# Designing a minibinder for a YkuS family protein

The target is a YkuS family protein from Alkaliphilus.

Target sequence: MKKKVVVENTLEDVKNYYTKHGYNVNSLYFNDNINDINLDEYDAIVVNSINNLNIASNVKDSGKVVEAMGLAPHQVFEKMHERTRR

Starting binder: SRPAAEDRTVRQLSRQVDAFEKYVKEQKKKDGDEKDKEKLKKQLLIQLRLLEQIVRQERRKFGGSSRLRKLLKKLKRIGKLIQ

Structure prediction before any mutation:
Amino acid sequence: MKKKVVVENTLEDVKNYYTKHGYNVNSLYFNDNINDINLDEYDAIVVNSINNLNIASNVKDSGKVVEAMGLAPHQVFEKMHERTRR
Amino acid sequence: SRPAAEDRTVRQLSRQVDAFEKYVKEQKKKDGDEKDKEKLKKQLLIQLRLLEQIVRQERRKFGGSSRLRKLLKKLKRIGKLIQ
């Protein structure tokens, strides 16, 4: 269990929620390239919306991207775990 | 609920727009040669267009929210800062 996530920097409430649940949280800033993330290092990559990012097919197909737009932090957390409980 | 989801979306997008504006202002203060400045401008305009696209998409979703309309106006002003 890695207990590491990447979260878009402006999602402060999501970052706080993950920190309270024992996760190591790394921020994704405007000048960072989501496609450079080492996918094996993280349980999830939380973004506001994939529709406004240049996301490569391997990142989209990894199953690790979680969209937070319109969701409360607990809903984002639940969505990540529902996806990864396989 | 739809009103709670709209409010959360507006707050989330507002934070992104405010952070982008701050970033634009910080980058504009930096000295650099003309080639570096043009590369920066191109990158900022790409990010601006992406933010405008998602705000417009969400505005359609929520029936023309006045709060999202205000965010579009702010993005237009940020575009002027980039120029």

All structures and binding outcomes here are predicted by computer rather than measured.

## Contacts with the target's loops

The first variant changes L to M at position 50, in the binder's second helix. Prediction places it level with the starting design, which remains the current lead. Leucine rests against target N52. The longer methionine also reaches target N51, but binder I54 loses touch with N52, so the gain and loss may cancel.

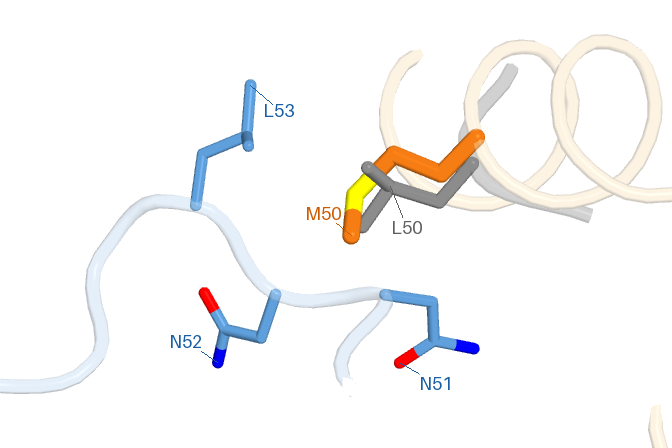
L to M at position 50 beside target N51, N52 and L53, with the old side chain gray, the new one orange and target residues blue. Each close-up shows one of several predicted models, with close polar atoms joined by dashes; the text follows the consensus of the predictions, so the two can differ.

For A to G at position 19, in helix 1, predicted affinity is down. Alanine's methyl group lies against target F30, whereas the variant cannot be placed on the target with confidence. Glycine removes that methyl and favors helices less, and either effect could contribute.

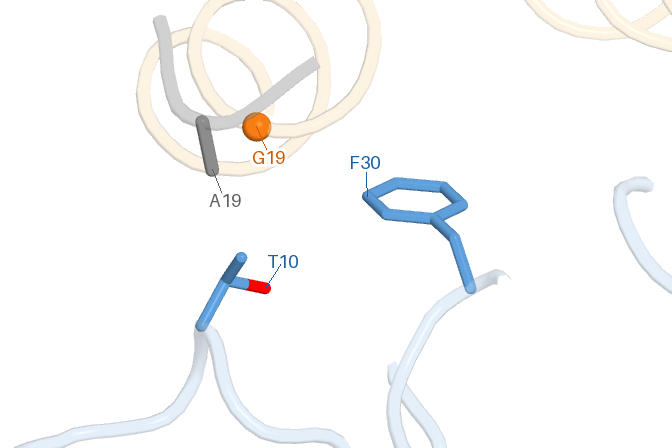
A to G at position 19, with target T10 and F30.

With Q to H at position 57, in helix 2, the binding outlook is likely neutral. Glutamine only grazes target N51 and histidine makes no lasting contact, so little appears to be at stake. The lead keeps Q57.

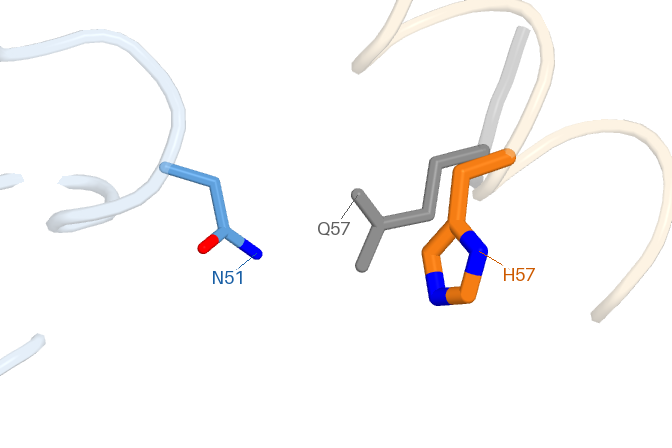
Q to H at position 57, with target N51.

Changing E to K at the neighboring position 58 puts predicted binding far below the current lead. Glutamate lies against target M69, and with lysine the model finds no reliable binding arrangement. The mutation reverses a charge, but contact with an uncharged methionine does not explain so large an effect.

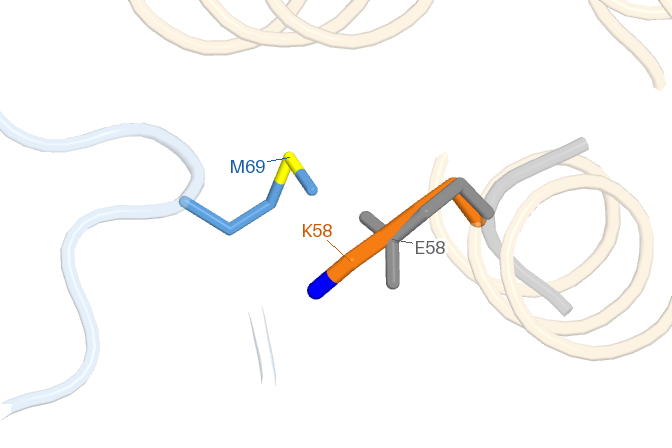
E to K at position 58, with target M69.

For E to R at position 58, expected affinity is also sharply down. Again a design that touches target M69 gives way to one with no dependable placement. The two results suggest that a long, positive side chain is unsuitable here, so E58 stays.

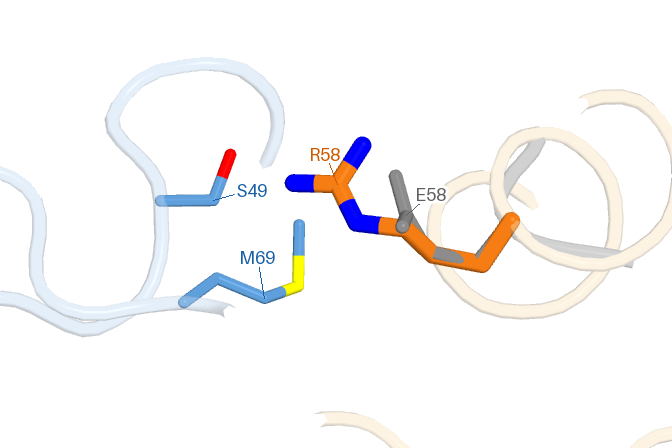
E to R at position 58, laid onto the earlier design's pose, with target S49 and M69.

With I to F at position 54, in helix 2, the binding outlook is strongly negative. Isoleucine nestles against target S49, N52 and M69, while the variant has no convincing modelled fit. A rigid aromatic ring is probably too bulky for this partly polar site.

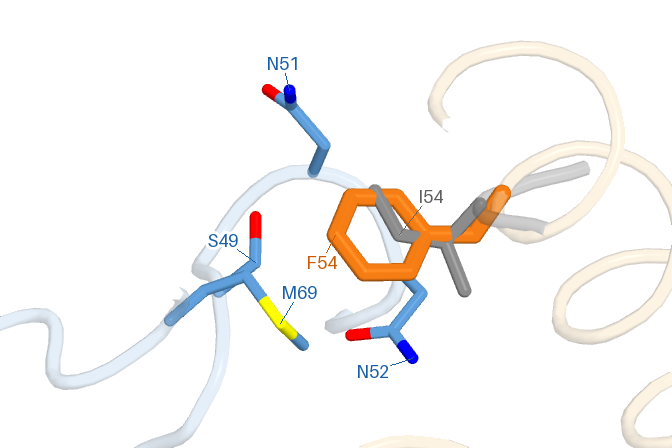
I to F at position 54, with target S49, N51, N52 and M69.

## Helix 1 between target F30 and M69

Changing Q to L at position 16 places predicted binding above the current lead, and this variant takes over. Glutamine hydrogen-bonds to target E8 and N48 and leans on T10 and N48. Leucine gives up those bonds and the T10 contact, still touches N48, and reaches F30. Elsewhere, binder Q57 gains a hydrogen bond to target N51, while binder I54 leaves N52 and both I54 and E58 leave M69.

Covering the F30 ring with a hydrophobic side chain plausibly outweighs these losses. Polar groups must shed water to pair up, so an interface hydrogen bond may bring little net benefit.

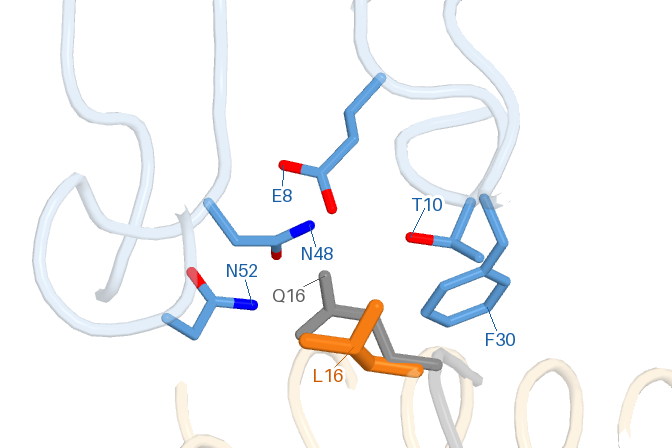
Q to L at position 16, with target E8, T10, F30, N48 and N52.

For T to V at position 9, computed affinity drops below that of the new lead. The two side chains are similar in shape and both touch target M69, but binder Q47 loses its contact with target F30. The local contacts do not reveal why replacing a hydroxyl with a methyl is unfavorable. T9 is retained.

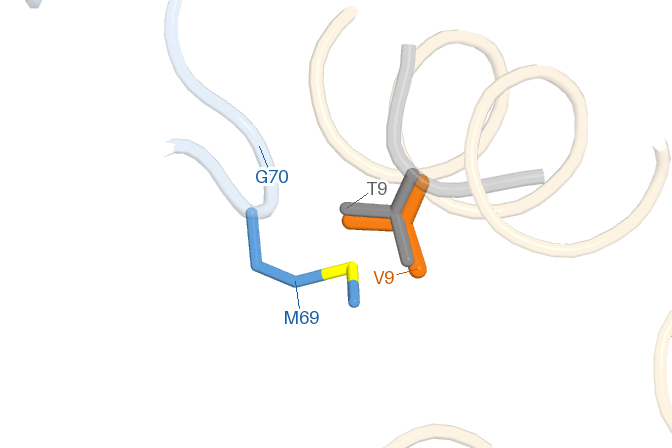
T to V at position 9, with target M69 and G70.

With L to M at position 13, the outlook for binding is much poorer. Leucine sits against target M69, and the methionine variant yields no trustworthy complex. Both residues are hydrophobic, so leucine's branched shape may be what the site requires.

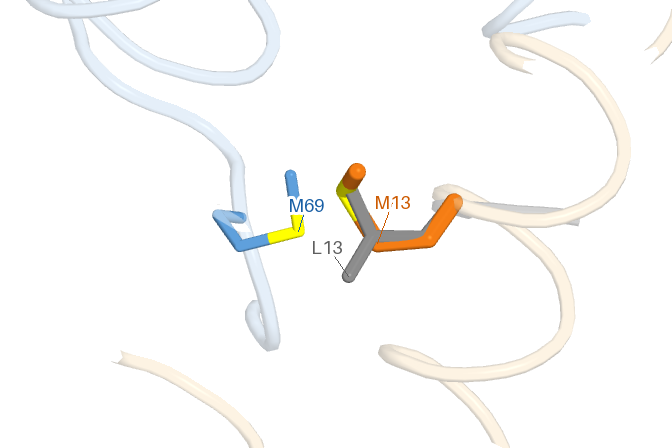
L to M at position 13, with target M69.

## Helix 2 beside target N52 and F30

Changing Q to S at position 57 leaves predicted binding level with the current lead. The short serine makes no persistent contact, so the hydrogen bond to target N51 disappears, apparently at little cost. The mutation is not carried forward.

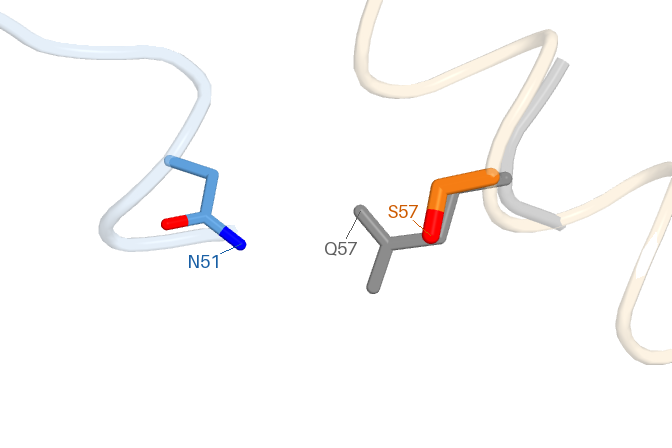
Q to S at position 57, with target N51.

For L to I at position 51, predicted affinity is up, and the variant becomes the current lead, with L16 retained. Either side chain merely brushes target N52. However, binder I54 now meets target N51 and N52, while binder L16 leaves target N48. The benefit is probably indirect, with isoleucine's branch near the backbone adjusting how helix 2 sits.

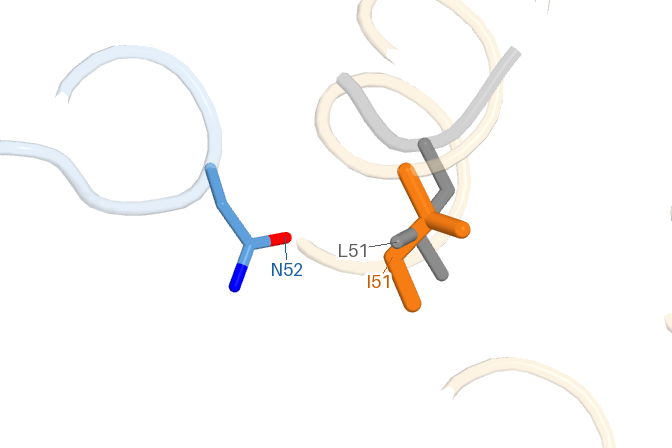
L to I at position 51, with target N52.

With Q to V at position 47, the binding outlook is likely negative, so Q47 stays. Glutamine lies against target F30, which the shorter valine scarcely reaches. Binder I54 and Q57 also lose their contacts with target N51. A hydrophobic residue seems to be of little use near an aromatic ring if it is too short to cover it.

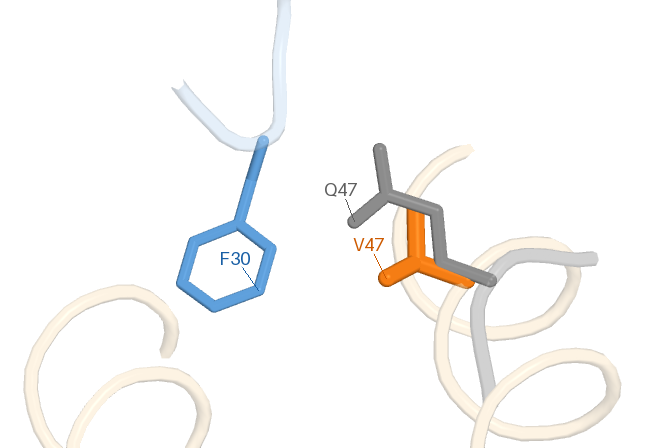
Q to V at position 47, with target F30.

## The periphery and center of the interface

Changing K to L at position 28, in helix 1, gives a prediction on a par with the current lead, which is kept. Neither residue maintains contact with the target. The hydrogen bond from binder Q57 to target N51 lapses, again without evident cost.

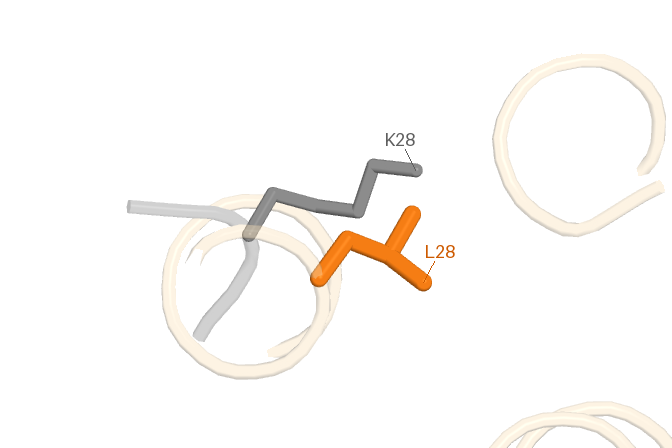
K to L at position 28, with no target residue near enough to draw.

For R to K at position 11, also in helix 1, expected affinity is flat. The mutation preserves the positive charge, and neither side chain engages the target consistently. The lead keeps R11.

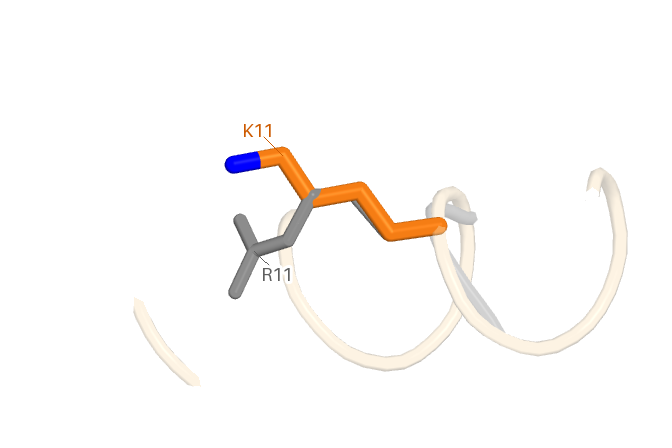
R to K at position 11, with no target residue near enough to draw.

With I to T at position 54, the binding outlook is likely positive, and this variant becomes the current lead. Isoleucine presses against target S49, N51 and N52. Threonine still touches N52 and forms hydrogen bonds to the backbone of both N51 and N52, while binder L16 gains contact with N52. Set beside the phenylalanine variant, this suggests that the loop suits a compact side chain whose hydroxyl can pair with exposed backbone.

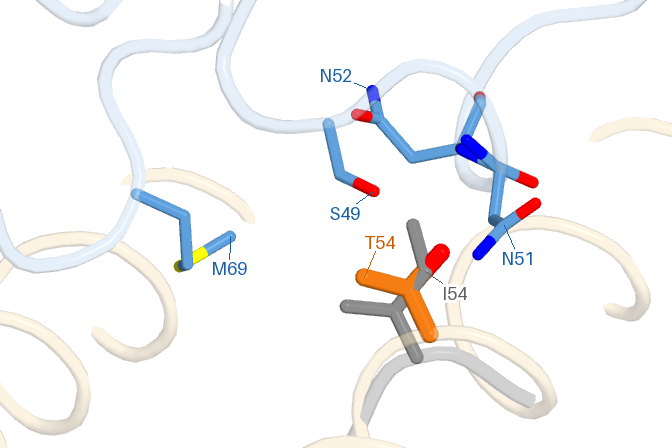
I to T at position 54, with target S49, N51, N52 and M69.

Changing L to E at position 13 places predicted binding far below the current lead. Glutamate still touches target M69, but the surrounding contacts shift. Binder T54 trades its bond to the target N52 backbone for one to the side chain, and reaches M69. Binder L16 leaves target N52, and binder L50 leaves target N54. Burying a charge against methionine is probably costly, and since the methionine variant also fares poorly, this position appears to need both leucine's shape and its nonpolar character.

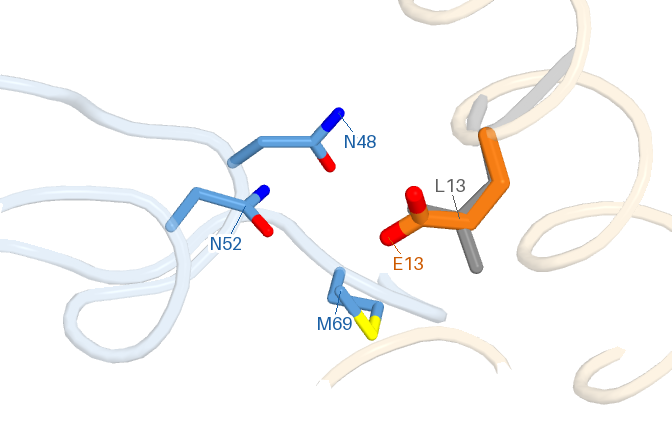
L to E at position 13, with target N48, N52 and M69.

For F to L at position 20, in helix 1, computed affinity is down, and the lead keeps F20. Both residues contact target F30, but with leucine, binder Q12 loses its hydrogen bond to the target L71 backbone and binder E58 leaves target M69. The larger aromatic ring may seat the helix more firmly.

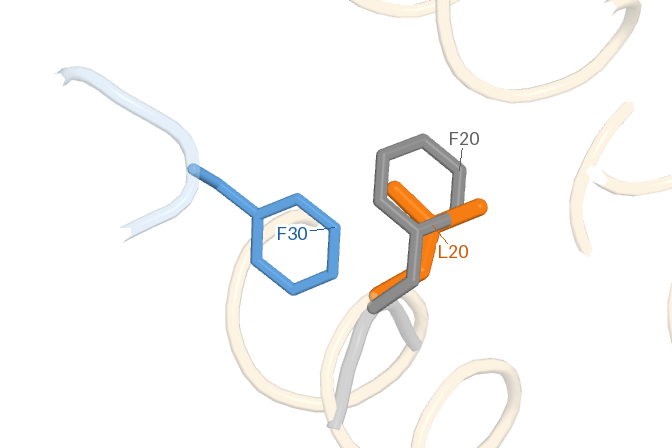
F to L at position 20, with target F30.

## The resulting design

The best design combines Q to L at position 16, L to I at position 51 and I to T at position 54. It is predicted to bind far better than the starting design, and its interface is modelled with confidence.

Final binder: SRPAAEDRTVRQLSRLVDAFEKYVKEQKKKDGDEKDKEKLKKQLLIQLRLIEQTVRQERRKFGGSSRLRKLLKKLKRIGKLIQ

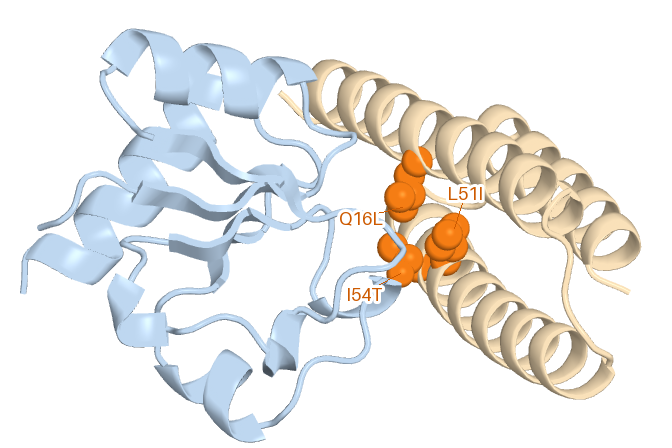
The final complex, with the target pale blue, the binder pale orange and the side chains that differ from the start shown as orange spheres.

## What the target wants

The predictions favor close packing around two hydrophobic target residues. Target F30 is covered by binder L16, A19, F20, Y23 and Q47, with leucine preferred over glutamine at position 16. Target M69 is surrounded by binder T9, Q12, L13 and E58, and leucine at position 13 appears especially hard to replace.

Polar contacts complete the modelled interface. Binder Q12 hydrogen-bonds to the backbone of target A68, G70 and L71, and binder R8 forms a salt bridge with target D13, although neither position is tested by mutation. The target loop at N51 and N52 favors a small hydrogen-bonding threonine at binder position 54, with isoleucine nearby at position 51. Binder positions 11, 28, 50 and 57 tolerate the substitutions tried.

The predictions argue against shrinking binder residues 19, 20 or 47 where they meet target F30. They also disfavor valine at position 9, methionine or glutamate at 13, a bulky ring at 54 and a positive charge at 58.